The target was dihydrofolate reductase from Aureimonas: MTEPDIVLLVAMARNRVIGADGGMPWTLPTDLARYRRLTMGRPMIMGRRTLDAIGRLLDGRDSIVLSHDAGRVRYGAWHADTLETALRLARASAAERGSDAIMVVGGEDIFRQFLPMANRIEMTVIEAEMNGDAVFPDLSDEEWQVVRDAPMPRGTRDDADARFLTLERRRVAI

The starting binder was a nanobody of 114 residues: QVQLQESGGGLVQAGGSLRLSCAASGSLLSDLTVGWYRQAPGKQREFVAISRDGKSLDAGSVKGRFTISRDNAKNTVYLQMNSLEPEDTAVYYCNVLRSSDDYWGQGTQVTVSA

Co-folded model of the target and the binder:
């Protein structure tokens, strides 16, 4: 079995904000459905605050919390104290499930740790700007290529416009 | 630092059972990630089972037949293998991950005859 891709999955404002105290000001059921579709049957690596914001274990997926503090990992999620342990657990989950991807779902510190090894980014860019305390890392155009860029098909319950982008890490020539 | 000693391998007929043991020294296993991997001739090493914090995962190919467990008092990890098939023939390796340090045993041969 080939090793699974490492995929960052993020929703962000136009100004790259991904988090704020008190939560995000938009509700996008269409993006939530996409999030479920992209993560189903796959391991998910996240920080403690991200699991707390989700508020439960998501069915059909393994949640792996990368943090220094095992005592704050809730809902019976897997705990990893290092990036290497998180990857070991995520690879095991992928092998059990037959998944070709490991999903990295935030927050900011987790995205920064996994970005150097990531193969792909699935990105929702909300057509709004927002003040907030967490941002998605800047990406180099020399390292990352947009391979898909499409409008979110806005449903009646979505309260903002958004775009879906897929970025792939550029292959090193040789 | 962490040293691992596997035992319990051998020759067994298809449908049979074996229990592999992996005794650890140099660190307590209780808070560590422990696992079993296997390598058949001419193939790459593949994941079999892993355990951390009272939870476990096992490869789809062995699901329902193999069980990882541990005895923290004996500082030992086990792999119970039931309903063995010839395709399970491989060298089985114990693995311990302590933080970012990866430790492997020497391996124990399991041979399943038809």
């Amino acid at each position: 079995m080939t090793e699974p891709d490492i995929v960052l999955l993020v929703a962000m404002a136009r100004n790259r904000v991904i988090g704020a105290d008190g939560g995000m000001p938009w509700t996008l059921p269409t993006d939530l459905a996409r999030y479920r579709r992209l993560t189903m049957g796959r391991p998910m690596i996240m920080g403690r605050r991200t699991l707390d914001a989700i508020g439960r274990l998501l069915d059909g997926r393994d949640s792996i919390v990368l943090s220094h503090d095992a005592g704050r990992v809730r809902y019976g999620a897997w705990h990893a104290d290092t990036l290497e342990t998180a990857l070991r657990l995520a690879r095991a989950s992928a092998a059990e499930r037959g998944s070709d991807a490991i999903m990295v779902v935030g927050g900011e510190d987790i995205f920064r740790q996994f970005l150097p090894m990531a193969n792909r980014i699935e990105m929702t860019v909300i057509e709004a700007e927002m003040n907030g305390d967490a941002v998605f890392p800047d990406l180099s155009d020399e390292e990352w290529q947009v391979v898909r860029d499409a409008p979110m098909p806005r449903g009646t319950r979505d309260d903002a416009d958004a775009r879906f982008l897929t970025l792939e890490r550029r292959r090193v020539a040789i | 630092q962490v040293q691992l000693q596997e035992s319990g391998g051998g020759l067994v007929q298809a449908g049979g059972s074996l229990r592999l043991s992996c005794a650890a020294s140099g660190s307590l296993l209780s808070d560590l990630t422990v696992g079993w991997y296997r390598q058949a001739p001419g193939k790459q090493r593949e994941f079999v089972a892993i355990s951390r914090d009272g939870k476990s995962l096992d490869a789809g190919s062995v699901k329902g037949r193999f069980t990882i467990s541990r005895d923290n008092a004996k500082n030992t990890v086990y792999l119970q293998m039931n309903s063995l098939e010839p395709e399970d023939t491989a060298v089985y390796y114990c693995n311990v991950l302590r933080s970012s340090d990866d430790y492997w045993g020497q391996g124990t041969q399991v041979t399943v005859s038809a």

The site lay along a target helix bearing T85, R88, L89, A92 and E96, beside a strand carrying W78 and H79. The nanobody met it with CDR2, CDR3 and some framework residues. Numbering here runs sequentially along each chain and follows no antibody scheme. Every structure and outcome came from comparing computer predictions, not from measurement.

The first variant was L57→E + N95→T. In CDR2, L57 rested against the target's W78, A92, S93 and E96, while N95 in CDR3 hydrogen-bonded to target R88. The variant ranked far lower than the start, and the model could not place it reliably. A carboxylate beside target E96 was plausibly unwelcome, although either mutation could have been responsible.

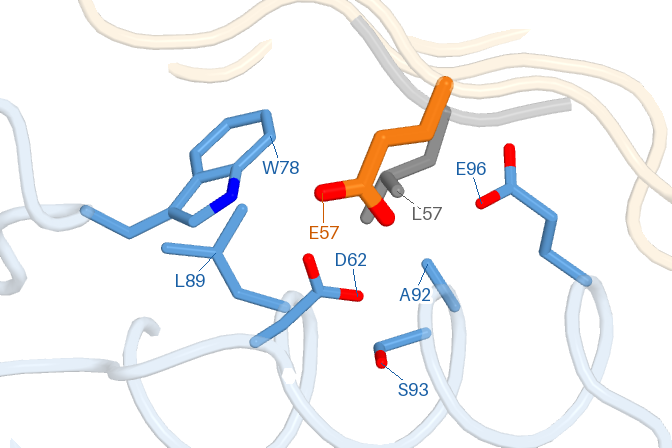
L57→E is overlaid on the earlier pose near target W78, A92 and E96, with the old side chain gray, the new one orange and target residues blue. Here and below, any dashes link polar atoms that lie close in one sampled model; the text follows the consensus of the predictions, so the two can differ.

Next came N95→Y + D102→P. Both CDR3 residues had held target R88, N95 by a hydrogen bond and D102 by a salt bridge. By the model, binding became far less likely. No dependable pose emerged, perhaps because proline removed the arginine's charge partner while tyrosine crowded it.

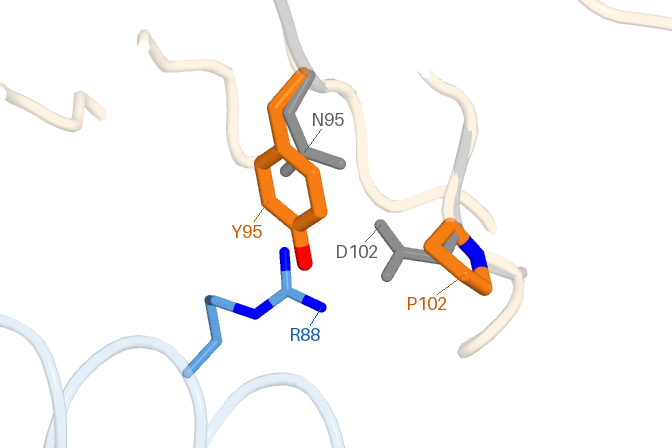
N95→Y + D102→P is laid onto the earlier pose beside target R88.

R52→D + S100→F involved both loops. In CDR2, R52 bonded to the backbone of target H79, paired with D81 and touched T85 and L89; in CDR3, S100 leaned on target E84. This pair fell far below the start, with no trustworthy placement. The aspartate may have been repelled by target D81.

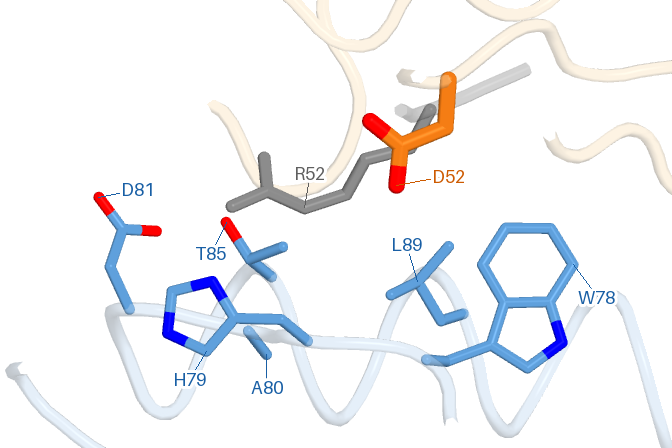
R52→D is superimposed on the earlier pose near target H79, D81 and L89.

With L57→M + D102→S, the mutations fell on the leucine beside target W78 and the aspartate paired with target R88. The ranking dropped steeply, and the binding geometry was uncertain. Methionine kept the position hydrophobic, so I suspect the missing charge, though that was not tested alone.

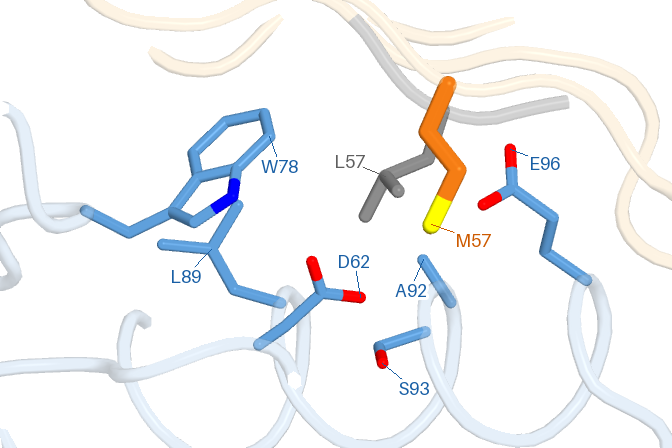
L57→M is set on the earlier pose among target W78, A92, S93 and E96.

Then came D58→E + N95→R. In CDR2, D58 bonded through its backbone to target E96, with their negative charges close together, and N95 bonded to target R88. The model judged this variant much less likely to bind and gave no convincing pose. Glutamate probably preserved the repulsion, while arginine could have added another against R88.

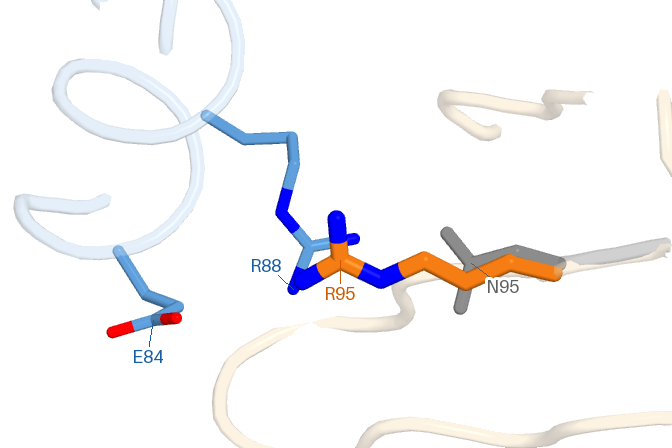
N95→R is overlaid on the earlier pose beside target E84 and R88.

R52→Q + D58→A, also made from the start, neutralized the arginine paired with target D81 and the aspartate near target E96. It ranked higher and became the current lead, so both mutations were carried forward. Q52 gave up the salt bridge but kept the bond to target H79's backbone and lay against W78 and H79. A58 retained its backbone bond to target E96, presumably with less repulsion.

Elsewhere, binder G60 gained a backbone bond to target A95, K63 settled against target E96, and S99 traded its bond to target T82 for one to D81. Binder L97 lost touch with target T85. Neither mutation could be credited alone.

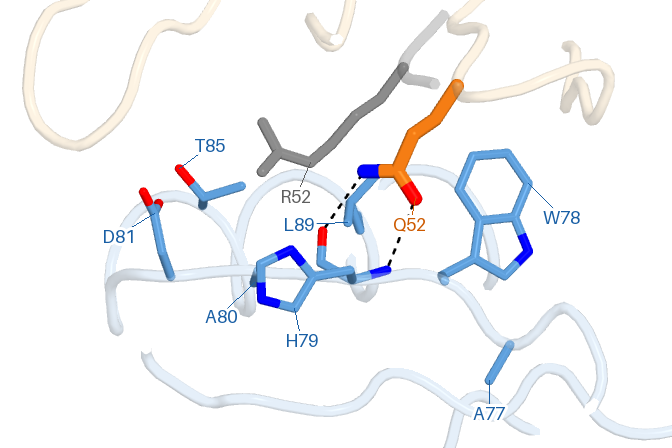
R52→Q is shown with target W78, H79 and D81.

Q52→Y + S56→V changed that new glutamine and a CDR2 serine that only grazed target W78 and E96. The result ranked below the current lead. Y52 kept the H79 backbone bond but rested on target L89 in place of W78, and V56 made no lasting contact. Binder S99 lost its bond to target D81, while S100 picked up target E84. The larger ring may have shifted the fit.

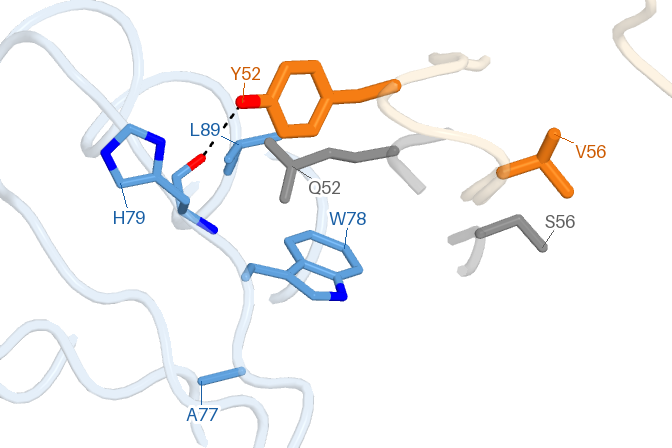
Q52→Y + S56→V appears beside target W78, H79 and L89.

In CDR3, L97→S + S99→R replaced a leucine lying against target R88 and a serine bonded to target D81 and T85. Predicted binding was far less likely. S97 and binder Y37 now hydrogen-bonded to R88, and the backbone of R99 to target D81 and T82, but binder G60 lost its bond to target A95. The new polar contacts apparently did not repay the lost packing and bonds.

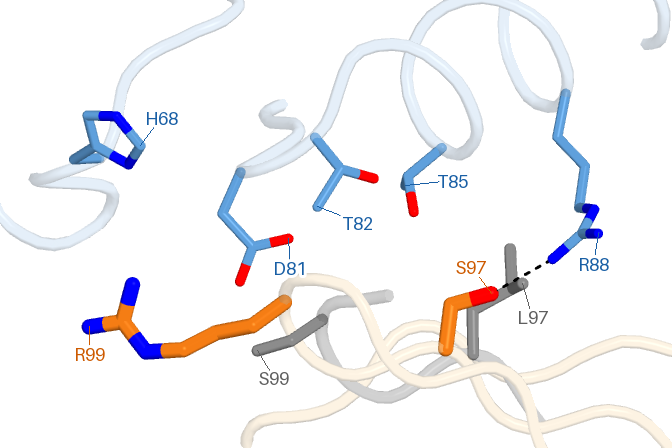
L97→S + S99→R is drawn with target D81, T82, T85 and R88.

Q52→N + L57→S shortened two side chains that both touched target W78. The variant ranked well below the current lead, by a large margin. N52 contacted target W78 and L89 but missed the H79 backbone, possibly for lack of reach. S57 bonded to target E96 while leaving A92 and S93. Despite new CDR3 contacts around target E84, binder A58 and S99 lost their hydrogen bonds.

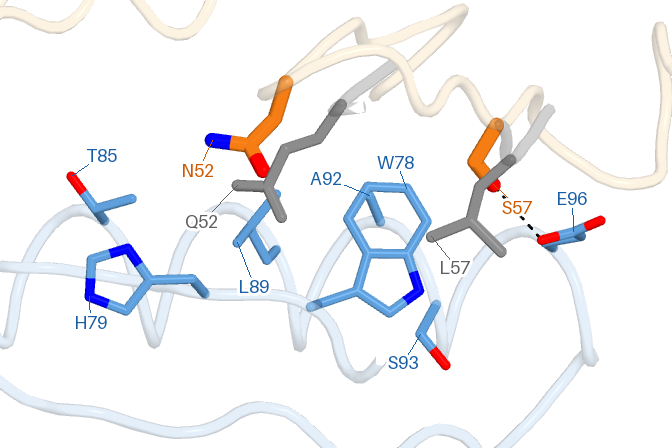
Q52→N + L57→S is shown near target W78, H79, A92 and E96.

L57→I + L97→Y altered the leucines against target W78 and R88, respectively. The model placed it far lower. I57 touched the same residues as before, and Y97 added target T85, yet binder F47 and G60 both lost contact with target A95. The changed shapes may have eased the framework off that end of the helix.

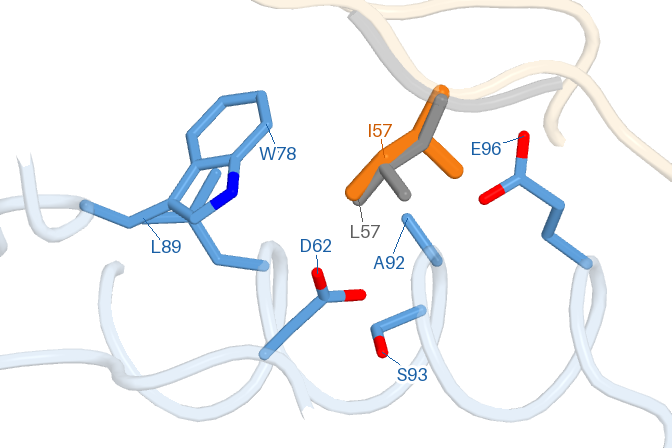
L57→I sits among target W78, A92, S93 and E96.

For I50→W + D102→S, the old residues were a CDR2 isoleucine that skimmed target W78, R88, L89 and A92, and the aspartate paired with R88. Binding looked much less likely to the model, which found no reliable arrangement. Tryptophan may have been too bulky, and serine could not supply the salt bridge.

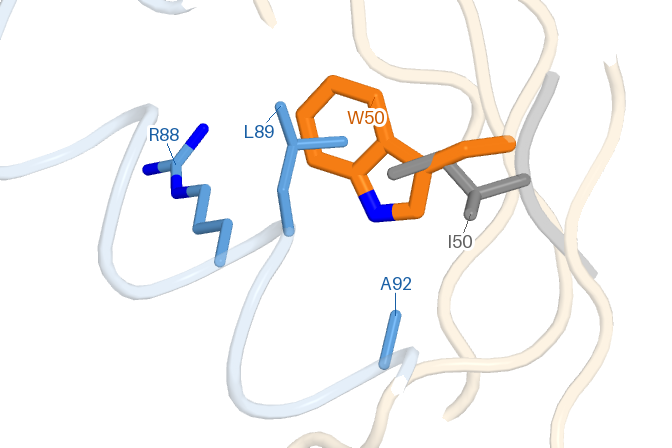
I50→W is laid onto the earlier pose near target R88, L89 and A92.

L57→I + D102→N exchanged the leucine beside target W78 for its isomer, and target R88's acidic partner for an amide. A large fall in rank followed. I57 kept the same neighbours, but N102 offered R88 only a hydrogen bond, and binder A58, G60 and S99 lost backbone bonds. Both the lost charge and isoleucine's branching near the backbone could have contributed.

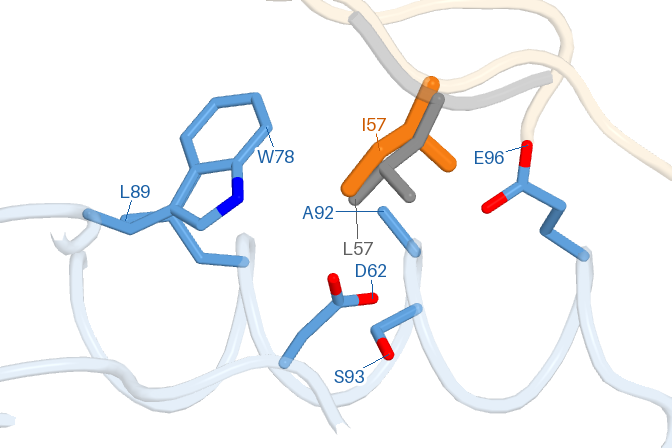
L57→I is pictured with target W78, L89, A92 and E96.

L57→S + S100→Q changed that same leucine and a serine that just brushed target T82. This ranked far beneath the current lead. Q100 remained marginal, while S57 kept target W78 and bonded to E96 but let go of A92 and S93. Binder A58 again lost its backbone bond to E96. Serine seemed too small and polar to fill the space between strand and helix.

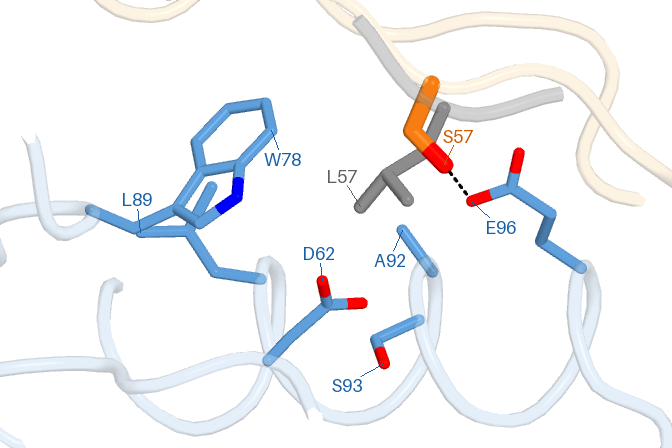
L57→S is displayed beside target W78, A92, S93 and E96.

T33→I + L57→F paired a CDR1 threonine that scarcely reached target L89 with the leucine spanning target W78, A92, S93 and E96. By the model, this variant was more likely to bind, and it became the current lead with both mutations retained. I33 now pressed against L89, and F57 kept all the leucine's partners while reaching target D62. Fuller nonpolar packing was the likely reason, though the share of each mutation remained unknown.

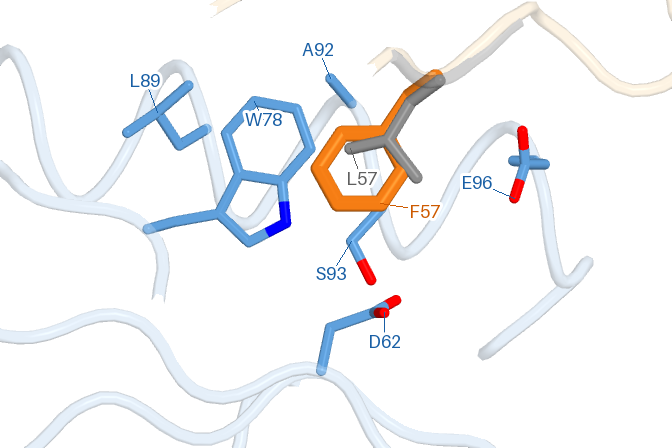
L57→F is shown among target D62, W78, A92, S93 and E96.

I50→L + N95→G changed the isoleucine lightly touching the target helix and the asparagine bonded to target R88. The ranking went down. L50 made firmer contact with target W78, L89 and A92, but G95 held nothing steadily, and binder S99 lost its bonds to target D81 and T85. Those losses seemingly outweighed the extra packing.

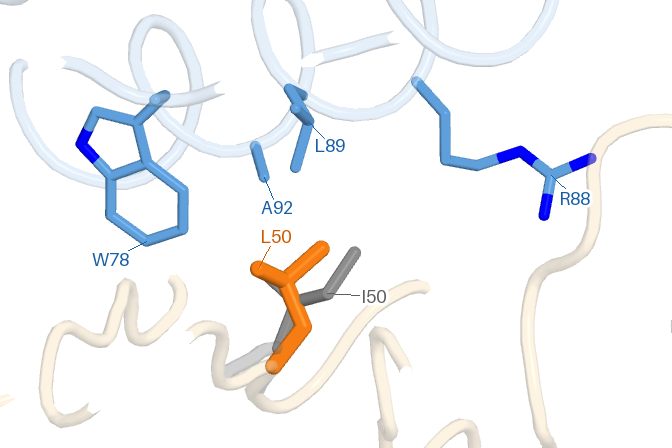
I50→L is drawn beside target W78, R88, L89 and A92.

In S51→D + F57→I, the old CDR2 serine had only a glancing contact with target W78, while the phenylalanine stretched from target D62 to E96. The variant came out lower than the current lead. D51 had no stable partner, I57 no longer reached D62, and binder A58 lost its backbone bond to E96. Isoleucine probably filled this space less well than the ring.

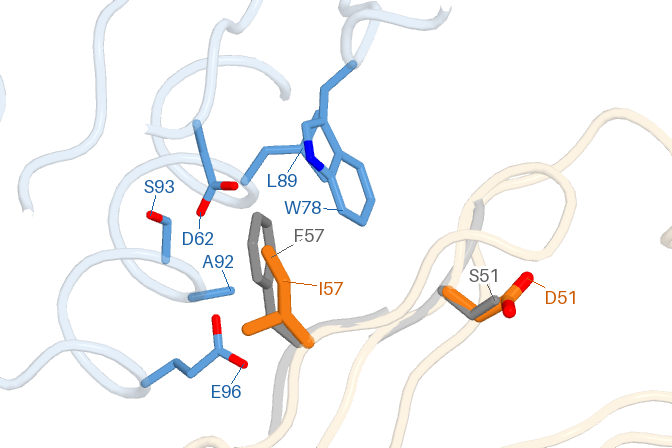
S51→D + F57→I appears with target D62, W78, A92 and E96.

F57→L + N95→H put leucine back in place of the ring beside target D62 and W78, and replaced the asparagine bonded to target R88. The model rated binding far less likely. L57 lost D62, while H95 still bonded to R88 and binder K55 gained contact with target G76. These modest contact changes did not explain so large a drop.

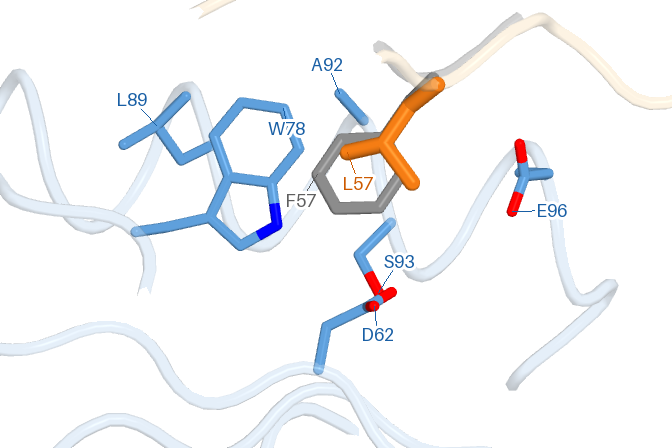
F57→L is shown near target D62, W78, A92 and E96.

The best design overall therefore carried T33→I + R52→Q + L57→F + D58→A. It ranked far higher than the start, and its interface was predicted with confidence.

Its sequence was: QVQLQESGGGLVQAGGSLRLSCAASGSLLSDLIVGWYRQAPGKQREFVAISQDGKSFAAGSVKGRFTISRDNAKNTVYLQMNSLEPEDTAVYYCNVLRSSDDYWGQGTQVTVSA

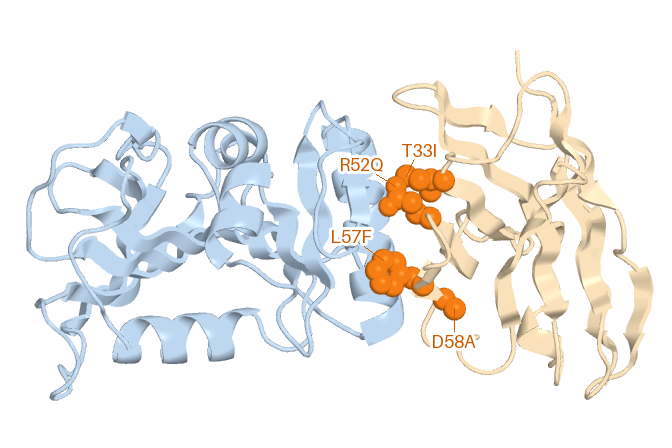
The whole final complex shows the target in pale blue and the binder in pale orange, with side chains that differ from the start as orange spheres.

So what did this target want? The predictions favored a large hydrophobic side chain at binder position 57, with phenylalanine spanning target D62, W78, A92, S93 and E96. It came together with isoleucine at 33 against target L89, while framework F47 covered target A92 and A95. They also favored the pairing of glutamine at 52, reaching the backbone of target H79, with a small neutral residue at 58. At that end of the helix, the backbones of binder A58 and G60 bonded to target E96 and A95, and binder K63 supplied the positive charge for E96.

In CDR3, the preferred designs surrounded target R88 with aspartate at 102 for charge, asparagine at 95 for hydrogen bonding and leucine at 97 for packing, while serine at 99 held target D81 and T85.

Because the mutations came in pairs, the cautions are inferences. The predictions disfavored variants with small polar, acidic or beta-branched residues at 57, an acid at 52 or great bulk at 50, and every variant that replaced one of the binder's three CDR3 partners for target R88.